# An antibody Fv against phenol hydroxylase

The target is a phenol hydroxylase from Hyphomicrobiales, possibly just one domain of the protein. The binding site takes in a strand near the C-terminus, the helix before it and several neighbouring loops.

Target sequence: MHHANYPHQFDKEQPSHAFSIPREGELAKLFQQAFPEGYFDETHKEWRIDWDHTQFPDQGQRIEAFATAHDLEVLHRY

Starting Fv: VH: QVQLQQSGPELVRPGVSVKISCKGSGYSFTRSAMHWVKQSHAESLEWIGVIYPRRRETNYNQKFKDKATMTVDISSSTAYLELARLTSEDSAIYYCARLSSWLFADDYWGQGTLVTVSS VL: DIVMTQTPKFLLVSAGDKVTITCKASQSVRSLVTWYQQKPGQSPKLLIYYASYRAAGVPDRFTGSGYGTDFTFTISTVQAEDLAVYFCQQVFTEQPTFGGGTKVEIK

Predicted starting complex, target first:
Amino acid sequence: MHHANYPHQFDKEQPSHAFSIPREGELAKLFQQAFPEGYFDETHKEWRIDWDHTQFPDQGQRIEAFATAHDLEVLHRY
Amino acid sequence: QVQLQQSGPELVRPGVSVKISCKGSGYSFTRSAMHWVKQSHAESLEWIGVIYPRRRETNYNQKFKDKATMTVDISSSTAYLELARLTSEDSAIYYCARLSSWLFADDYWGQGTLVTVSS
Amino acid sequence: DIVMTQTPKFLLVSAGDKVTITCKASQSVRSLVTWYQQKPGQSPKLLIYYASYRAAGVPDRFTGSGYGTDFTFTISTVQAEDLAVYFCQQVFTEQPTFGGGTKVEIK
Repeated sequence: MHHANYPHQFDKEQPSHAFSIPREGELAKLFQQAFPEGYFDETHKEWRIDWDHTQFPDQGQRIEAFATAHDLEVLHRY
Repeated sequence: QVQLQQSGPELVRPGVSVKISCKGSGYSFTRSAMHWVKQSHAESLEWIGVIYPRRRETNYNQKFKDKATMTVDISSSTAYLELARLTSEDSAIYYCARLSSWLFADDYWGQGTLVTVSS
Repeated sequence: DIVMTQTPKFLLVSAGDKVTITCKASQSVRSLVTWYQQKPGQSPKLLIYYASYRAAGVPDRFTGSGYGTDFTFTISTVQAEDLAVYFCQQVFTEQPTFGGGTKVEIK
């Protein structure tokens, strides 16, 4: 199994979606299951998903489904 | 069906303020960001800003930071754009838009509100 | 701010012609460009997102391409109902910006 080898700069402009979910708890576990590509942003206390339509063409459907299922506001981060 | 219904046209004098409304229906108002866009003429669109209704978080285009104020009333599912100290340069059509939070689905736009600042 | 330079400003074409519109970004926006159509008297409508993907219900004659700074929007066989102003927009930064628009008229 290989990770993609690209620069990883969370402080850089990286358009993303985010949910205001605590770092730990049941909802955080469900998020990680739905979004293995997601990560926690300690600065905003949010779980983020970087936009990558090429690698994850179903990302938008998963975001909408998760937001609906858990009554979450979808945030855009840059 | 998602609908964004905006308030009617405004004819105002220079120096006053105007407040435009945008009522959302057919979706969960608090889960989706609301954008505002200015159209000064047929070939000019400018992004004003975005408001996240549940958090009341806003992000403004720097050009509009001292001109525009975005607010919401969650109980009525209504977003507002207030424009201060109007001049003739503020004459435009103003749109609210619920842009896709995932950028690959349909967008939804209000019908536009014409603001005319008479000299 | 990222400047989106859209060309041309105006096209007068015949039905059946190919229309090509370009947007050049002042710095890389990767694939994060959308294209809108605005018919007379109507609100803007999303046609293309992520540089090259058609929104739901958008006919195949509308295509987009590009990566980085140079983006192209094409109508392969223009029809009378395609009379509109077309806009690109970068959505890469928290200050999204539109191109200057292209008015397409049919003879």

All structures and outcomes here are predictions from modelled interfaces, with nothing measured. Numbering is sequential along each chain. Binder residues carry VH or VL, and unlabelled residues are the target's. Each mutant is made from, and compared with, the parent, meaning the best design so far.

At the start, VH CDR-H1 and CDR-H2 lie along the stretch from Asp71 to Arg77, CDR-H3 reaches His17, Trp51 and Gly60, and VL covers Pro15 and His53.

## CDR-H3 and the flanking loops

The run opens with VH p.Ser101Tyr / VL p.Tyr53Ala. The serine grazes Trp51 and His76, and the tyrosine packs on His53. The ranking is essentially unchanged, so the parent stays. VH Tyr101 packs on Glu64 and Val74 and makes backbone hydrogen bonds to His17 and His76, while VL Ala53 hardly reaches His53 and VH Leu103 leaves Trp51. Gains and losses may cancel.

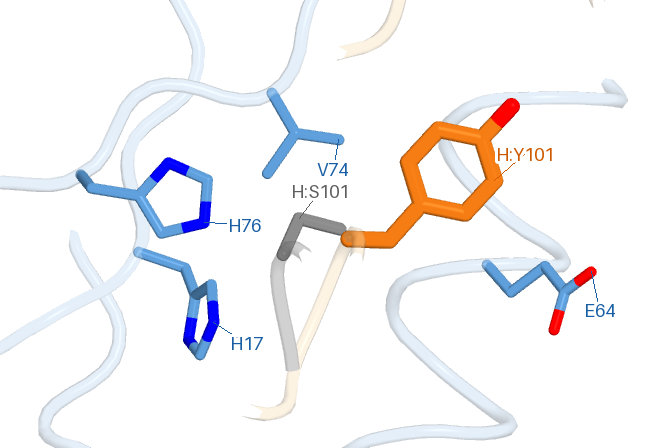
VH p.Ser101Tyr near His17, Glu64, Val74 and His76, with the old side chain gray, the new one orange and target residues blue. Here and below, any dashes link polar atoms that lie close in one sampled model; a bond that most other predictions lack is treated as absent in the text.

VL p.Tyr49Leu / p.Phe92Pro replaces a framework tyrosine lying against His53 and a CDR-L3 phenylalanine resting on Glu13 and Pro15. The predicted loss is large, and the complex cannot be modelled with confidence. Two aromatic surfaces go at once, and proline may also distort the loop.

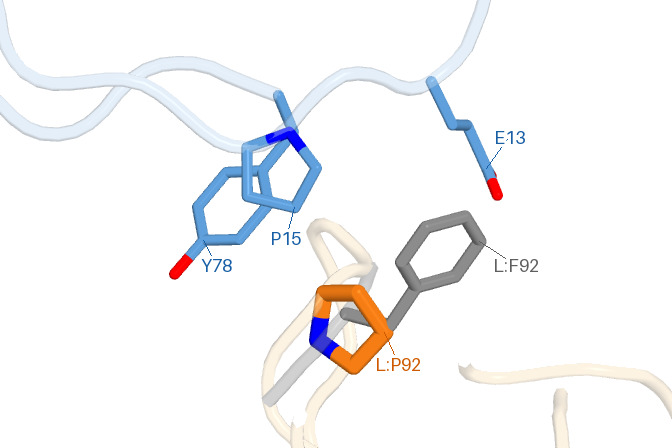
VL p.Phe92Pro laid onto the parent's pose, with Glu13, Pro15 and Tyr78.

In VH p.Ser100Gln / p.Leu103Val, the outgoing serine brushes His76 and the leucine packs on Trp51. This mutant ranks worse. VH Val103 touches both His17 and Trp51, but VH Gln100 finds no stable partner. The longer side chain may fit poorly, though the contacts give no clear explanation.

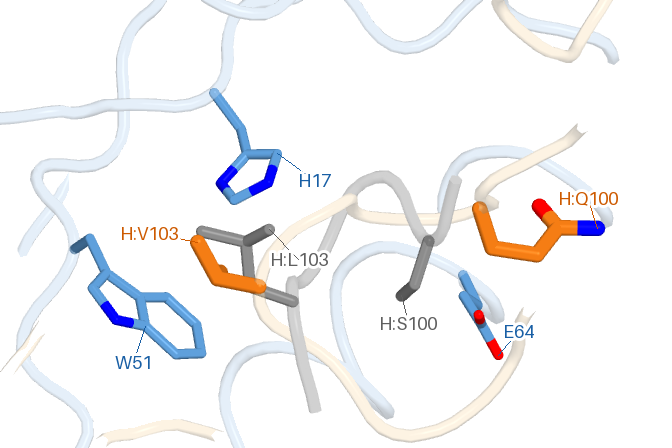
VH p.Ser100Gln / p.Leu103Val beside His17, Trp51 and Glu64.

Next is VH p.Arg54His / VL p.Glu94Phe. The arginine forms a salt bridge with Asp71, hydrogen-bonds to its backbone and also engages Glu73, while the glutamate rests on Tyr78. Predicted affinity is far lower, and no reliable pose emerges. Histidine is shorter and mostly uncharged, so it probably cannot serve this acidic patch, although the VL mutation may contribute.

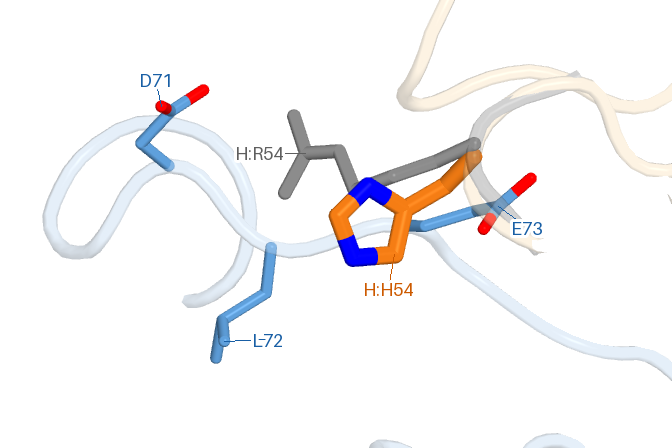
VH p.Arg54His laid onto the parent's pose, with Asp71, Leu72 and Glu73.

VH p.Leu103Gly / VL p.Tyr53Phe removes the leucine side chain from Trp51 and the hydroxyl from a ring packed on His53. The modelled interface improves, and this becomes the parent. VL Phe53 keeps the packing, whereas VH Gly103 has no lasting target contact. Glycine may let CDR-H3 settle differently, but neither mutation is tested alone.

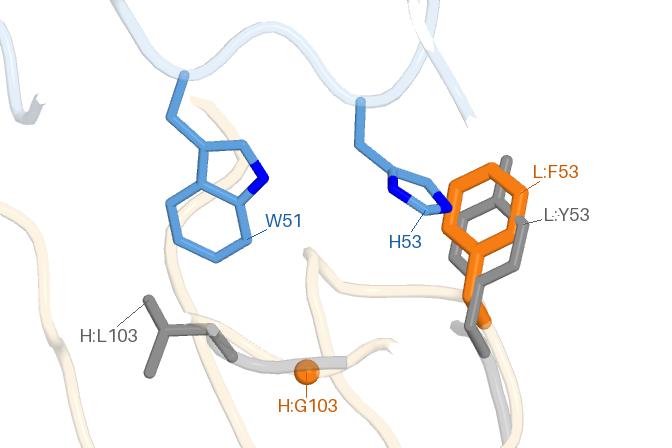
VH p.Leu103Gly / VL p.Tyr53Phe with Trp51 and His53.

VH p.Arg54Ile / VL p.Tyr50Arg changes the arginine at Asp71 and Glu73, along with a tyrosine that lies across Trp51, Asp52 and His53 and hydrogen-bonds to the His53 backbone. The predicted effect is strongly negative, with no dependable model of the complex. Isoleucine cannot form the salt bridge, and arginine lacks the tyrosine's ring, so either could be responsible.

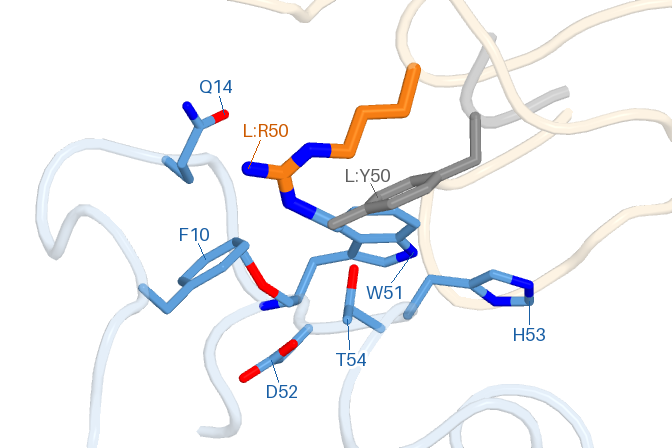
VL p.Tyr50Arg among Phe10, Gln14, Trp51, Asp52, His53 and Thr54.

Then comes VH p.Trp102Tyr / VL p.Pro96Lys. In this parent the tryptophan sits among Pro15, Ser16, His17, Trp51, His76 and Tyr78, and the proline has no consistent target contact. The result is a predicted gain, and both mutations are carried forward. VL Lys96 hydrogen-bonds to Tyr78, VH Tyr102 packs on Trp51 and Gly60, and VH Phe104 now fills the pocket the tryptophan held. The new bond, the rearranged loop or both could account for the gain.

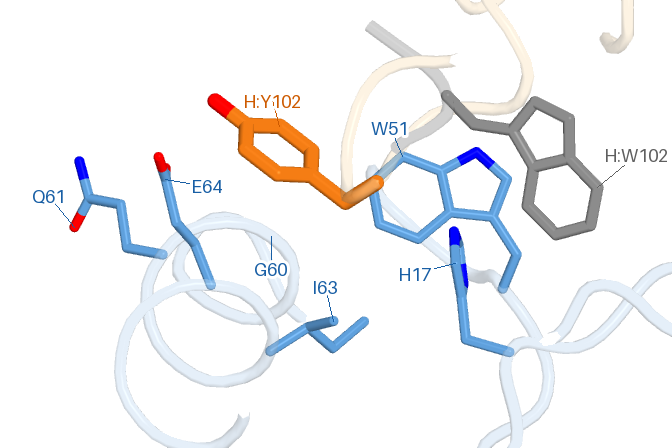
VH p.Trp102Tyr, with the old binder laid onto the new pose, near His17, Trp51, Gly60 and Glu64.

## CDR-H1 and the His53 contact

VH p.Arg31Lys / VL p.Phe53Tyr alters the ring on His53 and an arginine that spans Ala67, Asp71, Leu72 and Glu73. The modelled interface deteriorates. VH Lys31 retains the Asp71 salt bridge and a backbone hydrogen bond with Val74, but packs only on Asp71, while VL Tyr53 still meets His53. Arginine's broad guanidinium group seems to offer more than charge here, though the restored hydroxyl could also matter.

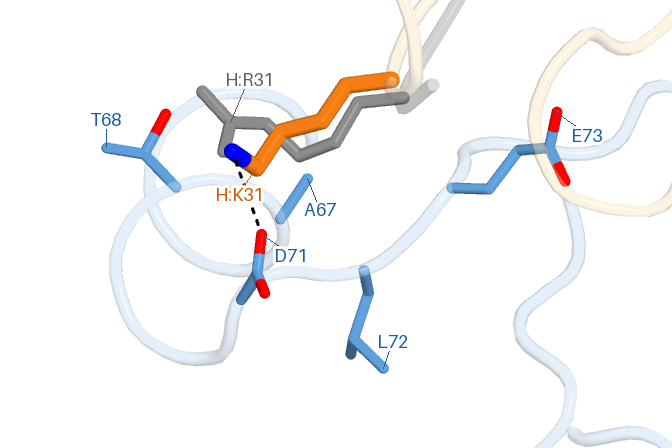
VH p.Arg31Lys facing Ala67, Thr68, Asp71, Leu72 and Glu73.

Both tyrosines replaced in VL p.Tyr49Arg / p.Tyr50Ser pack on His53, and VL Tyr50 also covers Trp51. The mutant ranks far worse. Neither new residue holds on to the target, and VH Phe104 slips off Pro15 and Ser16. The rings probably help seat the whole Fv.

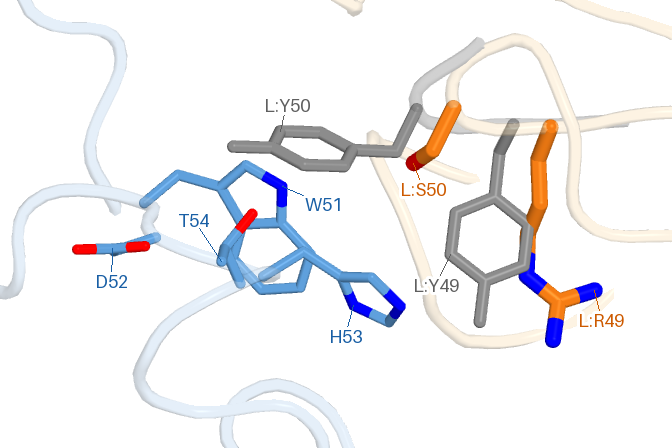
VL p.Tyr49Arg / p.Tyr50Ser opposite Trp51, Asp52, His53 and Thr54.

VL p.Tyr49Ile / p.Tyr50Lys swaps the same rings on His53 and Trp51 for a branched and a long side chain. Predicted affinity is lower. VL Lys50 packs on Trp51 and VL Ile49 skims it, but both leave His53, and VL Arg30 loses its hydrogen bond to Gln14. New hydrogen bonds from VH Tyr102 to Trp51 and His53 apparently do not make up for the aromatic packing.

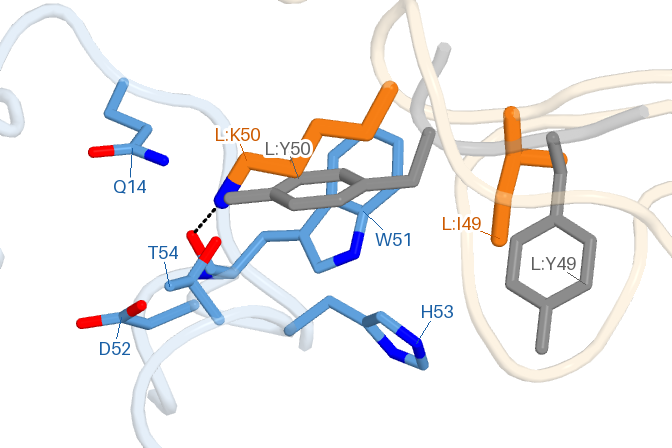
VL p.Tyr49Ile / p.Tyr50Lys with Gln14, Trp51, Asp52, His53 and Thr54.

## CDR-H2 and CDR-H3 along the strand and helix

VH p.Ser101Tyr / p.Tyr102Leu exchanges a serine loosely touching His17, Ile63, Glu64 and Val74, and the tyrosine on Trp51 and Gly60. The prediction hardly moves, and the parent is kept. VH Tyr101 again packs on Glu64 and Val74, while VH Leu102 keeps only Gly60. Either both positions tolerate these residues or their effects offset each other.

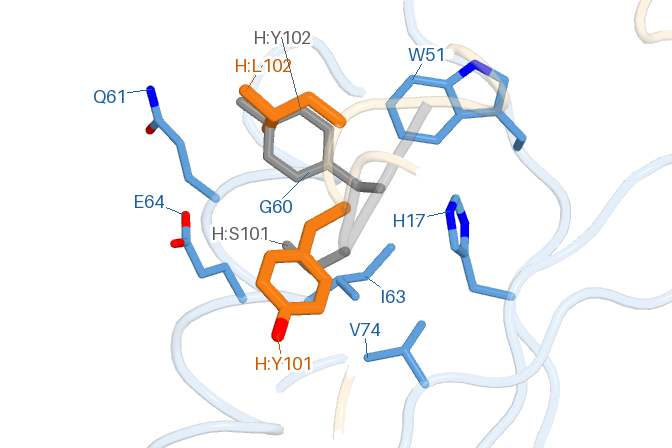
VH p.Ser101Tyr / p.Tyr102Leu near His17, Trp51, Gly60, Glu64 and Val74.

In VH p.Tyr52Leu / p.Tyr102Phe, the first tyrosine packs on Leu75 and hydrogen-bonds to the His76 backbone, and the second lies on Trp51 and Gly60. A large predicted loss follows. VH Phe102 preserves its packing, but VH Leu52 reaches only Glu73. VH Arg54 also loses its backbone bond to Glu73, and VH Arg55 its salt bridge with Glu46. This suggests that VH Tyr52 holds CDR-H2 in place against the strand.

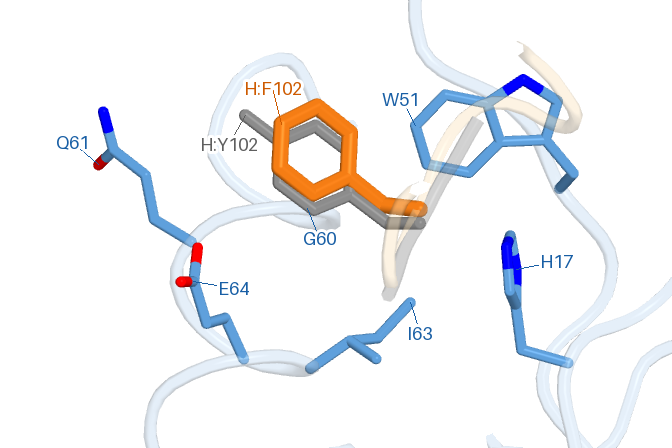
VH p.Tyr102Phe beside His17, Trp51, Gly60, Gln61, Ile63 and Glu64.

VH p.Tyr52Asn / p.Leu99Thr puts polar residues in place of that tyrosine on Leu75 and His76 and a leucine packed on His76. The modelled interface deteriorates sharply. VH Thr99 maintains its contact, but VH Asn52 only grazes Glu73, and the VH Arg54 backbone bond is lost again. Like leucine, asparagine seems too short to stand in for the tyrosine.

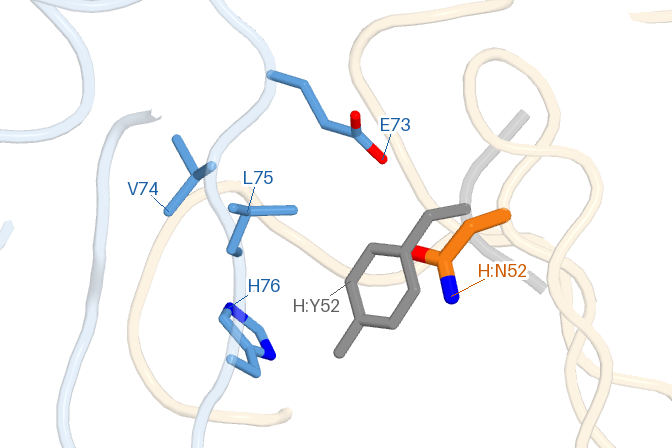
VH p.Tyr52Asn alongside Glu73, Val74, Leu75 and His76.

VH p.Ser101Glu / p.Gly103Tyr enlarges two small residues, the serine near Glu64 and Val74 and the glycine that brushes His17 and Trp51. The predicted effect is negative. VH Glu101 packs on Val74 and makes a backbone bond to His17, but brings its charge close to Glu64. VH Tyr103 only skims Trp51. Repulsion and a less flexible loop are both plausible causes.

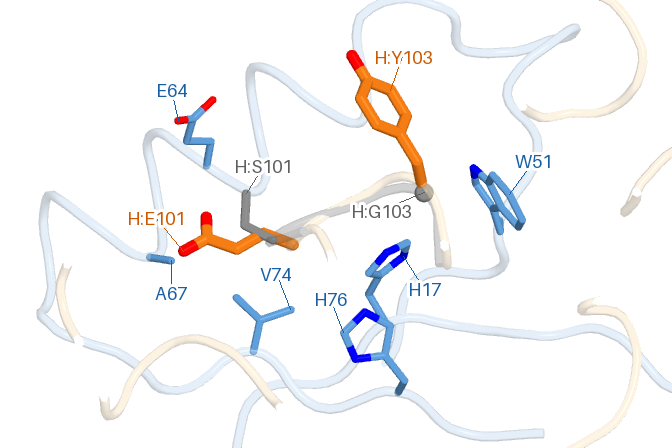
VH p.Ser101Glu / p.Gly103Tyr with His17, Trp51, Glu64, Val74 and His76.

With VH p.Thr30Leu / p.Ser101Arg, a threonine in light contact with Glu73 changes together with the serine near Glu64. The mutant ranks worse. VH Arg101 forms a salt bridge with Glu64 and a hydrogen bond to Thr68, and VH Leu30 stays marginal. However, VH Arg31 loses its Glu73 packing and its backbone bond with Val74. Either mutation might displace CDR-H1, at a cost the new salt bridge does not repay.

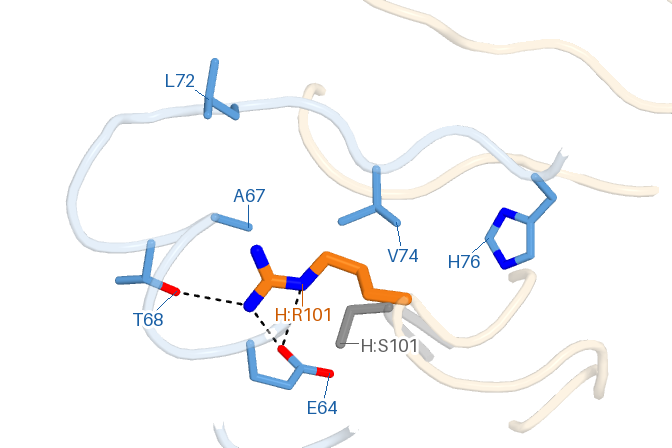
VH p.Ser101Arg near Glu64, Ala67, Thr68, Leu72, Val74 and His76.

VH p.Ser101Glu / p.Phe104Ile changes that serine and the phenylalanine nestled among Pro15, Ser16, His17, Trp51, His76 and Tyr78. Predicted affinity drops. VH Ile104 retains only Trp51, and VH Glu101 again sits against the like-charged Glu64. An underfilled pocket and repulsion could each contribute.

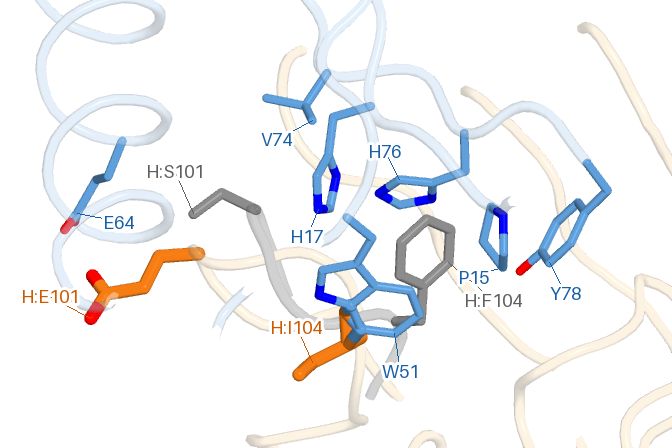
VH p.Ser101Glu / p.Phe104Ile with Pro15, His17, Trp51, Glu64, His76 and Tyr78.

VH p.Pro53Thr / p.Tyr102Trp replaces a proline at the edge of Glu73 and the tyrosine on Trp51 and Gly60. This mutant ranks better and becomes the parent. VH Thr53 makes a backbone hydrogen bond to Glu73, plausibly because it has the amide hydrogen that proline lacks. VH Trp102 packs on Gly60, while VH Phe104 keeps the pocket. VH Arg31 trades Glu73 for Thr68, and VH Ser101 settles on Val74. The new bond is an appealing explanation, but the tryptophan may share the credit.

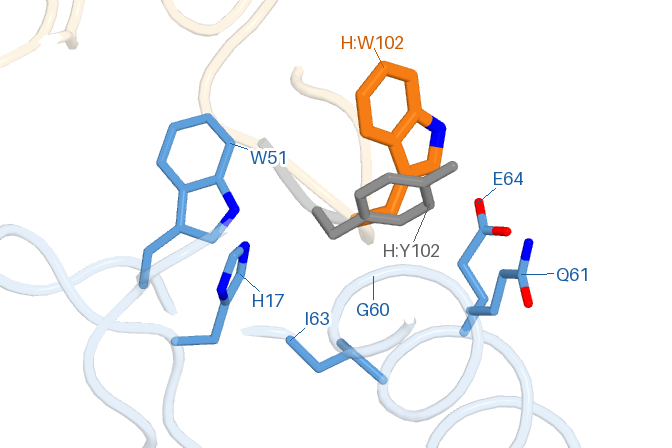
VH p.Tyr102Trp near His17, Trp51, Gly60, Gln61, Ile63 and Glu64.

VH p.Phe104Leu / VL p.Lys96Met changes the ring in the pocket between Pro15 and Tyr78 and the lysine hydrogen-bonded to Tyr78. The outcome is a predicted loss. VH Leu104 shifts to His17 and Gly60, VL Met96 merely brushes Tyr78, and VH Ser101 comes off Val74. Losing the ring or the hydrogen bond, or both, probably loosens this region.

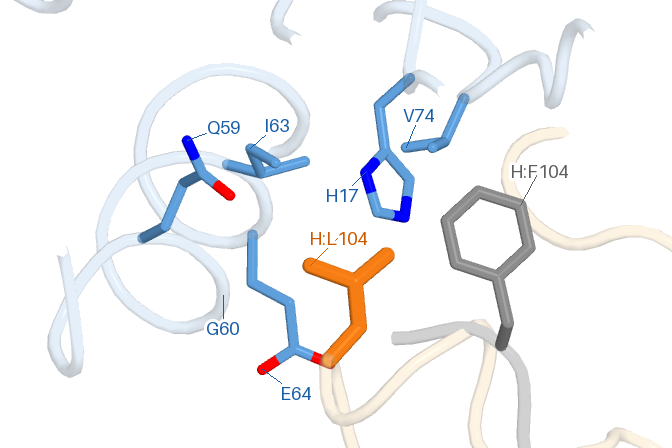
VH p.Phe104Leu, with the old binder laid onto the new pose, near His17, Gly60, Ile63, Glu64 and Val74.

## The resulting complex

The best design carries VH p.Pro53Thr / p.Leu103Gly and VL p.Tyr53Phe / p.Pro96Lys, with VH Trp102 back to its original identity. It ranks far better than the start, and its interface is predicted with confidence.

Final Fv: VH: QVQLQQSGPELVRPGVSVKISCKGSGYSFTRSAMHWVKQSHAESLEWIGVIYTRRRETNYNQKFKDKATMTVDISSSTAYLELARLTSEDSAIYYCARLSSWGFADDYWGQGTLVTVSS VL: DIVMTQTPKFLLVSAGDKVTITCKASQSVRSLVTWYQQKPGQSPKLLIYYASFRAAGVPDRFTGSGYGTDFTFTISTVQAEDLAVYFCQQVFTEQKTFGGGTKVEIK

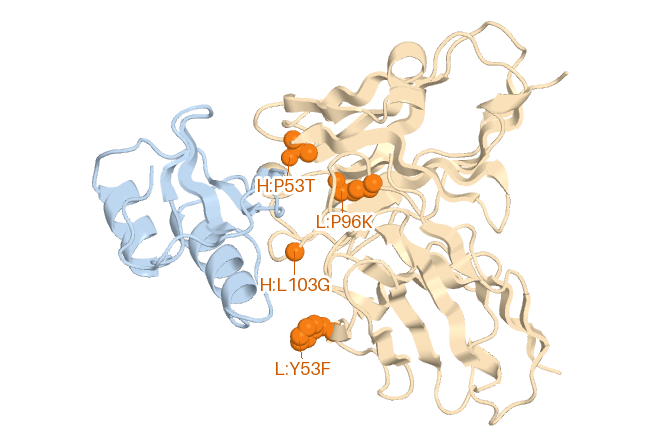
The whole final complex, with the target pale blue, the binder pale orange and side chains that differ from the start as orange spheres.

## What the target wants

Because the mutations came in pairs, preferences at single positions are inferences. At Asp71 and Glu73, the predictions favor arginines at VH 31 and VH 54, with a backbone hydrogen bond available at VH 53, as with threonine. Along Leu75 and His76 they favor VH Tyr52, which supplies both a ring and a hydroxyl.

In CDR-H3 they favor VH Phe104 in the pocket lined by Pro15, His17, Trp51 and Tyr78, and glycine at VH 103, whose backbone bonds to His17 and His76 in the final model. VH 102 appears more permissive, accepting tryptophan or tyrosine. On the light chain, the models prefer VL Tyr49 and VL Tyr50 against His53, with VL Phe53 alongside and VL Lys96 reaching Tyr78.

The predictions argue against aliphatic or small polar replacements for VH Tyr52, VH Phe104, VL Tyr49 and VL Tyr50, against giving up either arginine at Asp71, and against a charge of either sign at VH 101. Added contacts are a poor guide when the existing ones are disturbed to make them.